Reading a minibinder interface, mutation by mutation

The target is a DUF928 domain-containing protein from Roseibium, or possibly one domain of it: MNGFLRTTIMMLVAAMVGGAGALLYYWVNTDPLDGAATTTIVFVPPASGAPSDRVGAGTREVFAKPGTVQLLIPKGGGISISEHPALLWSLAAPHKGAMRAELKPANGGPLLAKIELDGEIAPGLYTLDLASENVRLEAGQVYELSVVLTGETASEIVEQSRGLVERVTGEPAKTAAEAASQGAWFDALGFLVESSSDGEIRIQDQGQFTQLLQSAGLKAETSAQ

The starting binder has 63 residues: QYVINPEKFGLEELTPEEMEIFLLYMKQGVQAKGGKPSPEEMDEIVRQSKENMMRYRAWAARQ

Here is the predicted structure of the unmutated complex.
């Protein structure tokens, strides 16, 4: 296959709005399925709507300003068939102070899980491990994950991010691709990452992880260190 | 060979960012066939991919 020609044609077509048909024609006719195709993992929102549609008017959602923390949660929230959703966020730059993550019912209620780190917090990928906290989400309930960066005192909020998590009933998916196609966001994440007992997070397939994030409009860069 | 008419499927209304996501849905749909799709199968894949993109837009619009 002539890679220079393929790249040149795609660049010319992608530059024009009316060129979507030609781009798809080129893409399909180069037979991307002839090789050992990597399964595409893409988030497909379910027709039932976003978790944010199901929270009460008294629930406050705080938009995270662009900053160093990104929750790995689609805008509008994510769905989990698992009672232990993979709750992840990234830190793009080092932080001196504290980083606190909390999970609570979205419409009010007691704190269910928390983690706090102090000192010089390295950039990278972080998790709030519900299984190790013996926390099980109830089907039909919406929860809020909150990640807050503070300075040397807790009253000095530097940055905060919030995202919605909805537990639903359903048949567990068998693969990340199946989970993602069903809109089971956290289940798809759970297939692609592994957490050890010491809190280390390992991405099992960086290409698929990046693709899943991009399909939900999330930044694909991870600081795997 | 299959040539997509963007106006038939309303693809001209997509932003450049939305077009990138739509193409990921197209890739998923083609790969799910396990072989080269027929023109009729491609029409359905395009339609489903556009529907998925519109669902994503609605999903992401919630605050």
């Amino acid at each position: 296959m002539n890679g220079f020609l393929r790249t040149t044609i795609m660049m010319l077509v992608a530059a024009m709005v009316g060129g979507a048909g030609a781009l798809l024609y080129y893409w399909v006719n180069t037979d991307p399925l002839d090789g050992a195709a990597t399964t595409t993992i893409v988030f497909v929102p379910p027709a039932s709507g976003a978790p944010s549609d199901r929270v009460g008017a008294g629930t406050r959602e705080v938009f995270a300003k662009p900053g160093t923390v990104q929750l790995l949660i689609p805008k509008g929230g994510g769905i989990s068939i698992s009672e232990h959703p993979a709750l992840l966020w990234s830190l793009a730059a080092p932080h001196k102070g504290a980083m606190r993550a909390e999970l609570k019912p979205a419409n009010g209620g007691p704190l269910l899980a928390k983690i706090e780190l102090d000192g010089e917090i390295a950039p990278g990928l972080y998790t709030l491990d519900l299984a190790s906290e013996n926390v099980r989400l109830e089907a039909g309930q919406v929860y809020e994950l909150s990640v807050v960066l503070t300075g040397e005192t807790a009253s000095e909020i530097v940055e905060q991010s919030r995202g919605l998590v909805e537990r639903v009933t359903g048949e567990p998916a068998k693969t990340a691709a199946e989970a993602a196609s069903q809109g089971a966001w956290f289940d798809a994440l759970g297939f692609l990452v592994e957490s050890s007992s010491d809190g280390e997070i390992r991405i099992q397939d960086q290409g698929q992880f990046t693709q899943l994030l991009q399909s939900a409009g999330l930044k694909a860069e991870t600081s795997a260190q | 060979q299959y040539v997509i008419n963007p106006e038939k499927f309303g693809l001209e209304e997509l932003t450049p960012e939305e077009m990138e996501i739509f193409l990921l849905y197209m890739k998923q749909g083609v790969q799910a066939k396990g072989g080269k799709p027929s023109p009729e199968e491609m029409d359905e894949i395009v339609r489903q991919s556009k529907e998925n993109m519109m669902r994503y837009r609605a999903w992401a619009a919630r605050q």

The site centres on a target loop running from Thr38 to Ala50. The binder's first helix lies against target Thr40 and Val42 through Val44, its second helix covers the region around target Pro45, and its short opening strand touches target Leu24 and Tyr25. All structures and binding outcomes here are computed estimates, and none has been measured. Each variant is made from the template, meaning the best design so far.

In which direction do lysine 27 to arginine and glutamine 31 to tryptophan push predicted binding? Downward. In the template, both binder residues rest on target Thr40, and Gln31 hydrogen-bonds to it and to the backbone of target Thr38. Tryptophan may be unable to replace those bonds, but the variant cannot be placed reliably, and either mutation could be responsible.

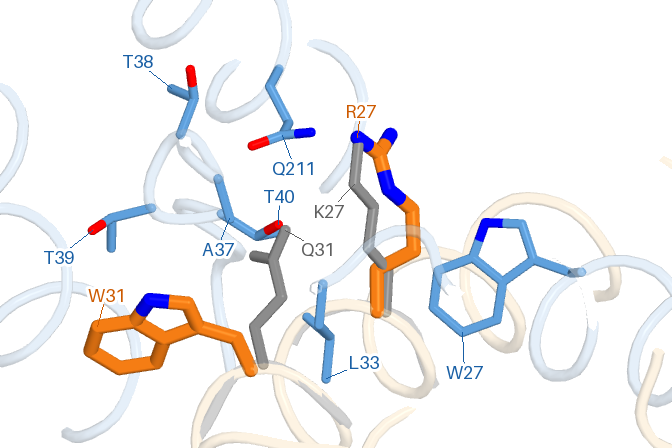
Lysine 27 to arginine and glutamine 31 to tryptophan are overlaid on the template's pose, with old side chains gray, new ones orange, and target residues, including Thr38 and Thr40, blue. Dashes in these pictures mark polar contacts in a single prediction; only those that persist from model to model count as bonds in the text.

If the budget covers only improvements, does arginine 55 to alanine qualify? It doesn't; predicted binding goes down. Binder Arg55 hydrogen-bonds to the backbone of target Pro45 and leans on target Ala47. No dependable pose emerges for the variant, but a methyl group has neither arginine's reach nor its hydrogen-bond donors.

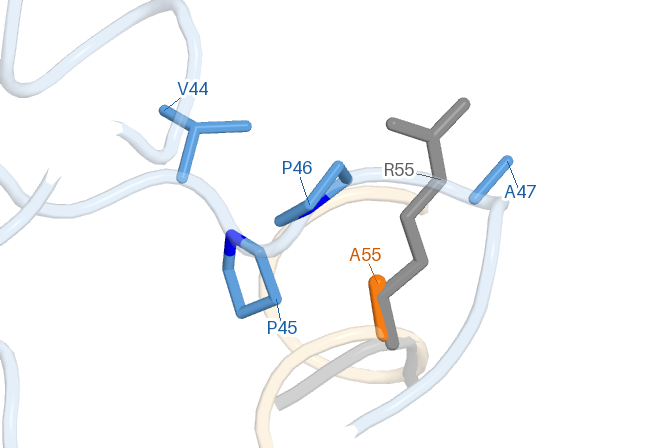
Arginine 55 to alanine is shown beside target Val44 through Ala47.

Following tyrosine 25 to aspartate, how does the binder compare with the template? It is predicted to bind worse. Binder Tyr25 covers target Val42, Phe43 and Val44 and hydrogen-bonds to the Phe43 backbone. The new pose is uncertain, though a short, charged side chain probably suits this hydrophobic stretch poorly.

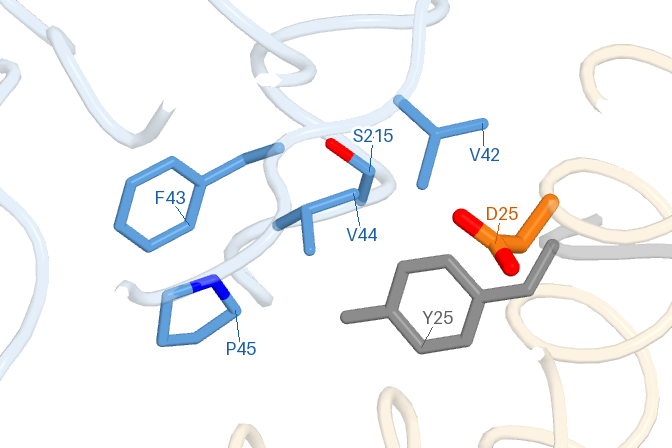
Tyrosine 25 to aspartate is shown with target Val42, Phe43 and Val44.

Would you regret ordering tyrosine 2 to phenylalanine with lysine 27 to glutamine? No, predicted binding improves greatly, and this becomes the template. Binder Gln27 keeps the packing against target Thr40 and adds a hydrogen bond to it, while position 2 has no consistent contact before or after. As the pose shifts, binder Gln28 reaches target Ala180 and binder Gln31 loses a hydrogen bond to Thr40. A neutral amide plausibly suits the threonine hydroxyl, but the two mutations' effects cannot be separated.

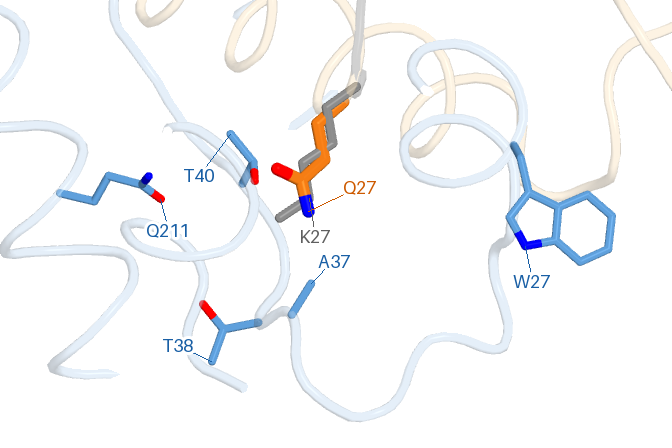
Lysine 27 to glutamine is shown near target Thr38 and Thr40.

Which way does tyrosine 56 to glutamine move predicted binding? Sharply downward. Binder Tyr56, on the second helix, lies against target Pro45. Aromatic rings pack well on proline, so losing the ring is a likely cause, although the variant has no trustworthy pose.

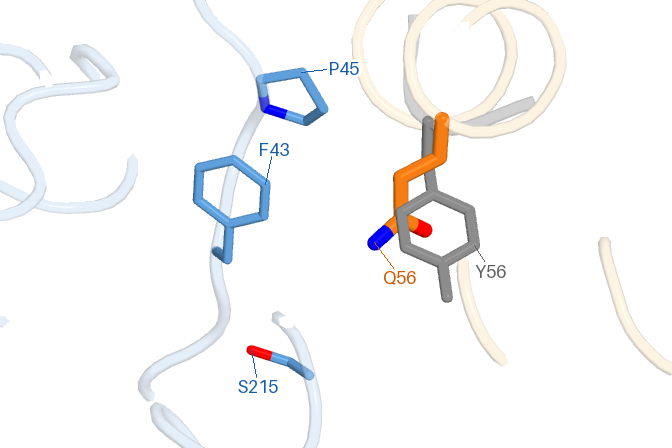
Tyrosine 56 to glutamine is overlaid on the template's pose near target Phe43, Pro45 and Ser215.

Does proline 6 to tyrosine with tyrosine 25 to isoleucine earn a place in the budget? It doesn't; predicted binding falls. In a shifted pose, binder Tyr6 meets target Ala22 through Leu24 and makes a backbone hydrogen bond, where proline had no lasting contact. Binder Ile25 still touches target Val42 and Val44 but gives up the packing and hydrogen bond at Phe43. That loss may outweigh the gains.

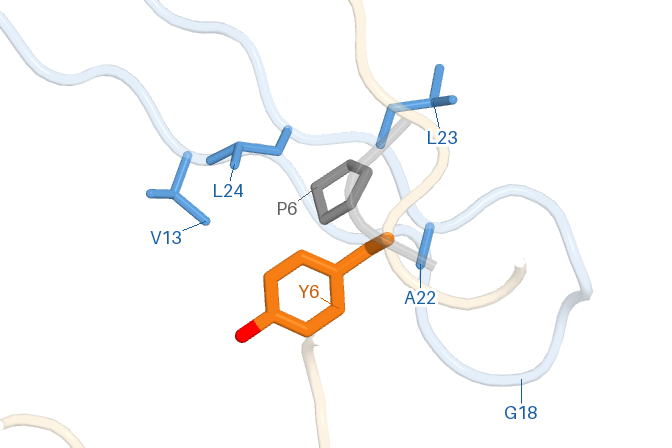
Proline 6 to tyrosine is shown with target Ala22, Leu23 and Leu24.

After glycine 35 to asparagine, how does the binder measure up? It is predicted to bind better, and becomes the template. This binder loop position goes from no regular contact to just grazing target Pro32, which hardly explains the gain. The benefit may be indirect: the pose shifts, binder Phe2 forms a backbone hydrogen bond with target Val28, and binder Gln1 and Val3 settle against target Trp27 and Tyr25.

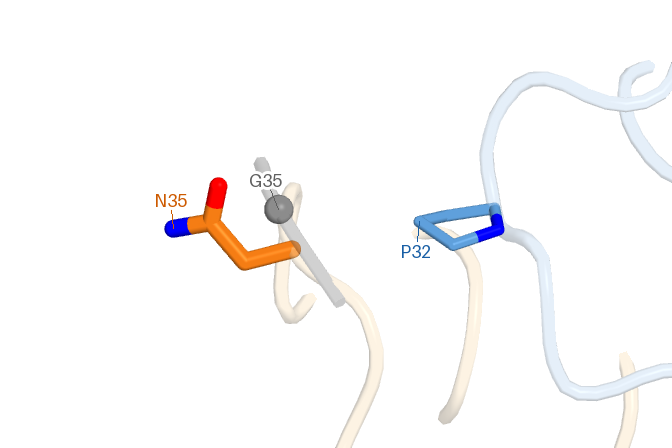
Glycine 35 to asparagine is shown beside target Pro32.

Is lysine 8 to glutamate with alanine 60 to isoleucine an order you would regret? Probably; predicted binding gets much worse. Neither original residue holds the target, and binder Glu8 stays clear too, while Ile60 reaches target Phe43 and Ala216. However, the pose moves and the binder's first three residues lose their target contacts, apparently a poor trade.

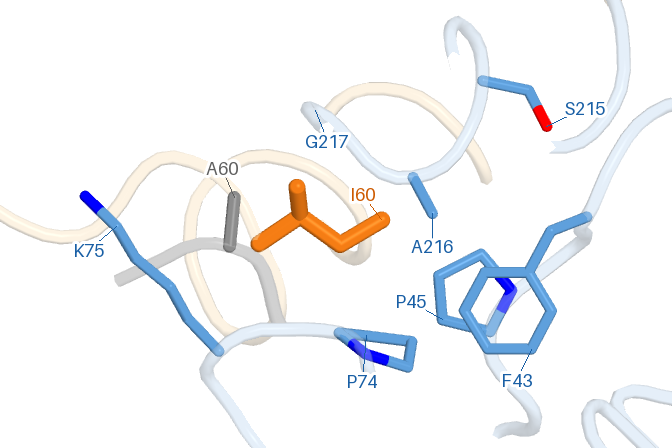
Alanine 60 to isoleucine is shown near target Phe43 and Ala216, with the template overlaid on the new pose.

Where do glutamine 27 to phenylalanine and arginine 55 to methionine send predicted binding? Far downward. In the template, binder Gln27 sits on target Thr40, while binder Arg55 runs along target Pro45 through Ala47 and bonds to the Pro45 backbone. Neither replacement side chain can donate a hydrogen bond, which may matter, but the variant's placement is too uncertain to tell.

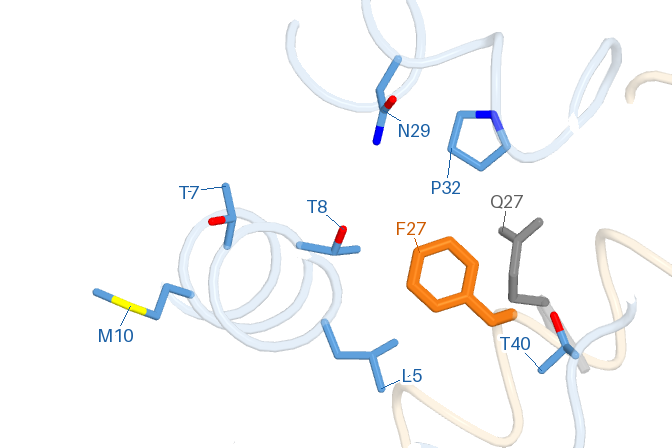
Glutamine 27 to phenylalanine is shown with target Asn29, Pro32 and Thr40.

Is isoleucine 21 to leucine with tyrosine 56 to glutamine worth funding? No; predicted binding drops steeply. Binder Leu21 gains a contact with target Ser215, and binder Gln56 stays on target Pro45 while bonding to the Ser215 backbone. Yet the shifted pose takes binder Leu24 off target Thr40 and binder Gln28 off target Ala177 and Ala180. The new contacts seem not to repay these losses and the missing ring.

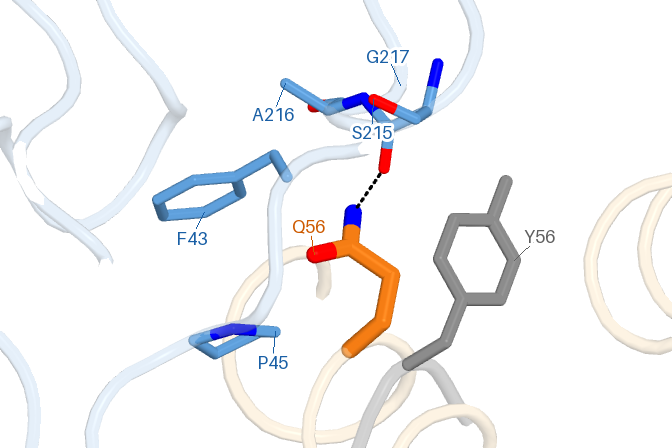
Tyrosine 56 to glutamine is shown with target Pro45, Ser215 and Ala216.

Following isoleucine 4 to valine, how does the binder compare? It is predicted to bind comparably, so the template keeps Ile4. Either residue, in the binder's strand, packs against target Tyr26 and pairs with its backbone. Both are beta-branched and favor strands, so the extra carbon appears dispensable.

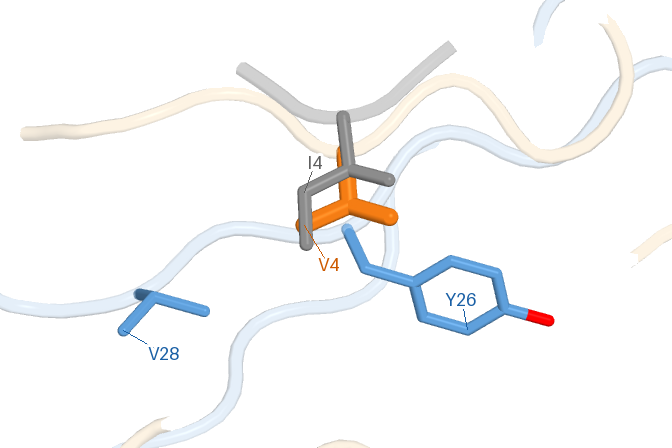
Isoleucine 4 to valine is shown beside target Tyr26 and Val28.

Would ordering phenylalanine 2 to leucine with glutamine 28 to glutamate bring regret? Probably; predicted binding is far weaker. Binder Gln28 hydrogen-bonds to the backbone of target Val42 and touches target Ala177 and Ala180, whereas Glu28 only rests on target Thr40 and Val42. The pose shifts, and binder positions 2 and 4 lose their backbone pairing with the target. Glutamate's lack of a donor and the unpaired strand could both contribute.

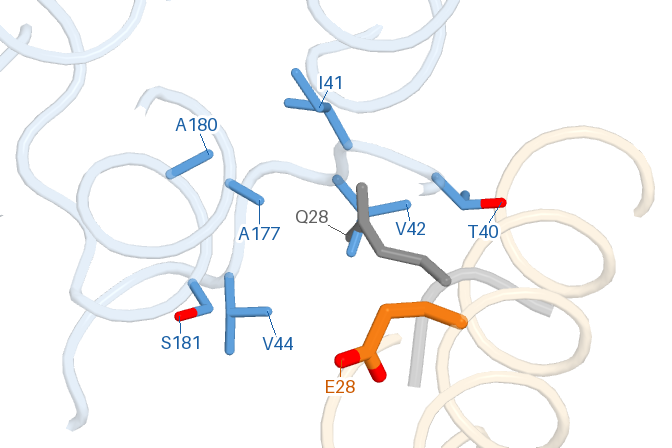
Glutamine 28 to glutamate is shown with target Thr40, Val42, Ala177 and Ala180.

In which direction do isoleucine 21 to leucine and alanine 60 to isoleucine push predicted binding? Strongly downward. Neither position consistently touches the target before or after, so their own contacts offer no explanation. Elsewhere, binder Phe2 and Ile4 lose their backbone bonds to target Val28 and Tyr26, a possible indirect cause.

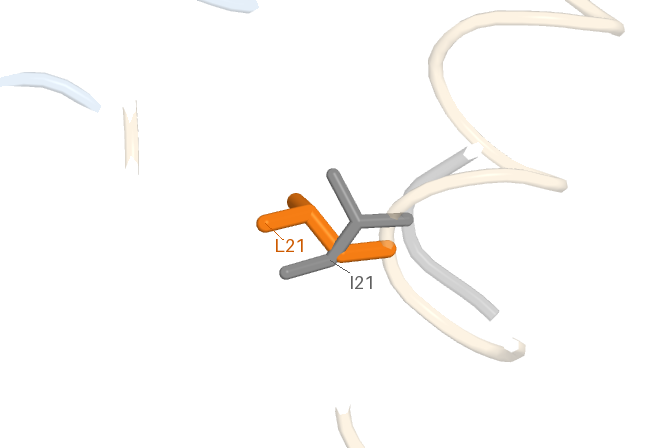
Isoleucine 21 to leucine is shown with no target residue close enough to draw.

Does glutamine 28 to asparagine with glutamine 31 to lysine qualify as an improvement? It doesn't; predicted binding falls a long way. The binder adopts a different pose, in which its Asn28 touches target Thr40 and Val42 without the bond to the Val42 backbone. Binder Lys31 merely brushes target Thr38 and Thr40, losing the Thr40 backbone bond. Glutamine's combination of length and amide may be what this loop needs.

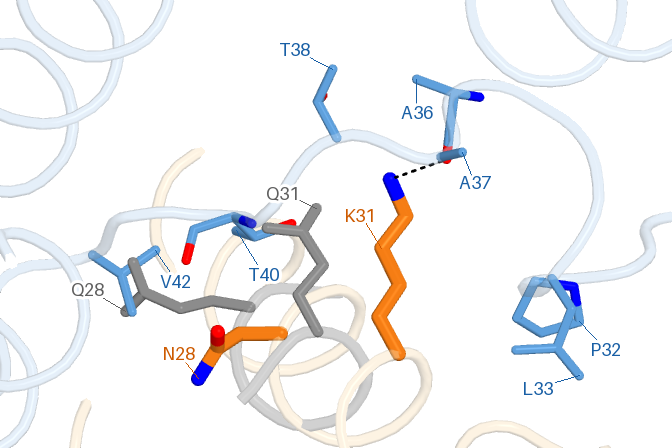
Glutamine 28 to asparagine and glutamine 31 to lysine are shown with target Thr38, Thr40 and Val42.

With tyrosine 56 to glutamine alone, now on the current template, how does the binder fare? It is predicted to bind worse. Binder Gln56 keeps target Pro45 and adds Ala216, but the pose shifts and the binder's strand loses its backbone pairing. Every variant carrying this mutation falls behind, suggesting that the ring helps seat the binder.

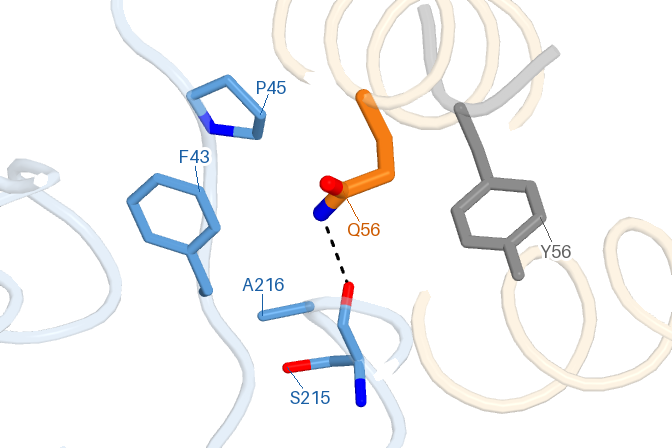
Tyrosine 56 to glutamine is shown near target Phe43, Pro45 and Ala216.

Would you regret ordering phenylalanine 2 to valine with arginine 55 to alanine? Probably; predicted binding gets far worse. Binder Ala55 still touches target Pro45 but loses the hydrogen bond and the reach to Pro46 and Ala47. In the shifted pose, binder positions 2 and 4 also come unpaired. Alanine 55 is unfavorable alone in the starting design, so it probably contributes, while valine's share is unknown.

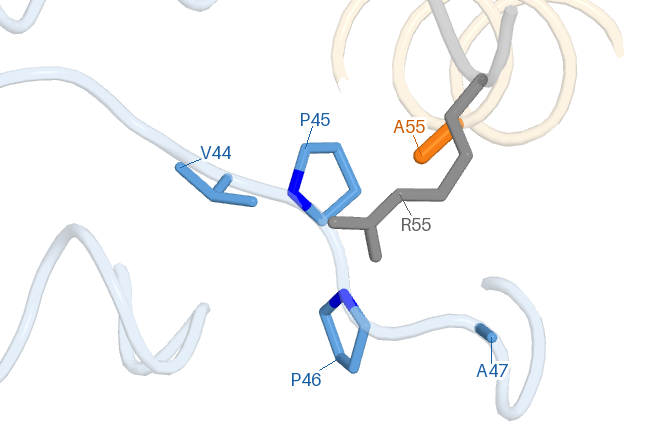
Arginine 55 to alanine is shown with target Pro45, Pro46 and Ala47.

The best design carries tyrosine 2 to phenylalanine, lysine 27 to glutamine and glycine 35 to asparagine. Its interface is modelled with confidence, and it is predicted to bind far better than the start.

Its sequence is: QFVINPEKFGLEELTPEEMEIFLLYMQQGVQAKGNKPSPEEMDEIVRQSKENMMRYRAWAARQ

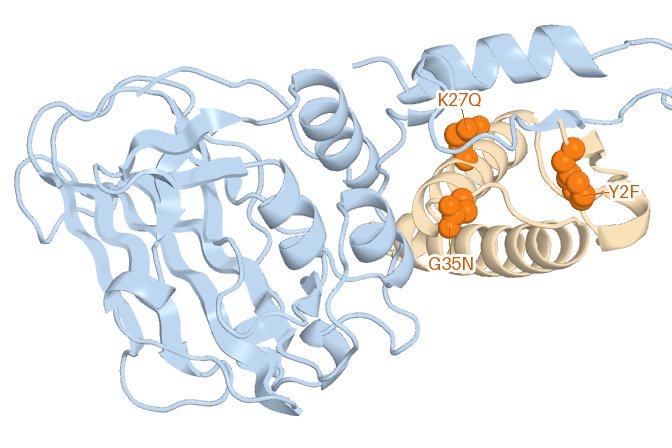
The final complex shows the target in pale blue and the binder in pale orange, with the mutated side chains as orange spheres.

Against this target, the predictions favor a binder that hydrogen-bonds to the long loop's backbone while covering its hydrophobic side chains. On the binder's first helix, that means tyrosine at 25 over target Val42 through Val44, and glutamines at 27, 28 and 31 along target Thr38 through Val42. On the second, it means arginine at 55 and an aromatic ring at 56 around target Pro45. Binder Trp59 also covers that proline, and binder Arg62 forms a salt bridge with target Asp53, though neither is tested by mutation.

The predictions also favor asparagine at binder position 35 and an opening strand paired with target Tyr26 and Val28, with either isoleucine or valine at binder position 4. They argue against removing the rings at 25 and 56 or shortening Arg55, and, less directly, against replacing the glutamines or enlarging Ala60. A new contact is worth judging by what the rest of the interface gives up for it.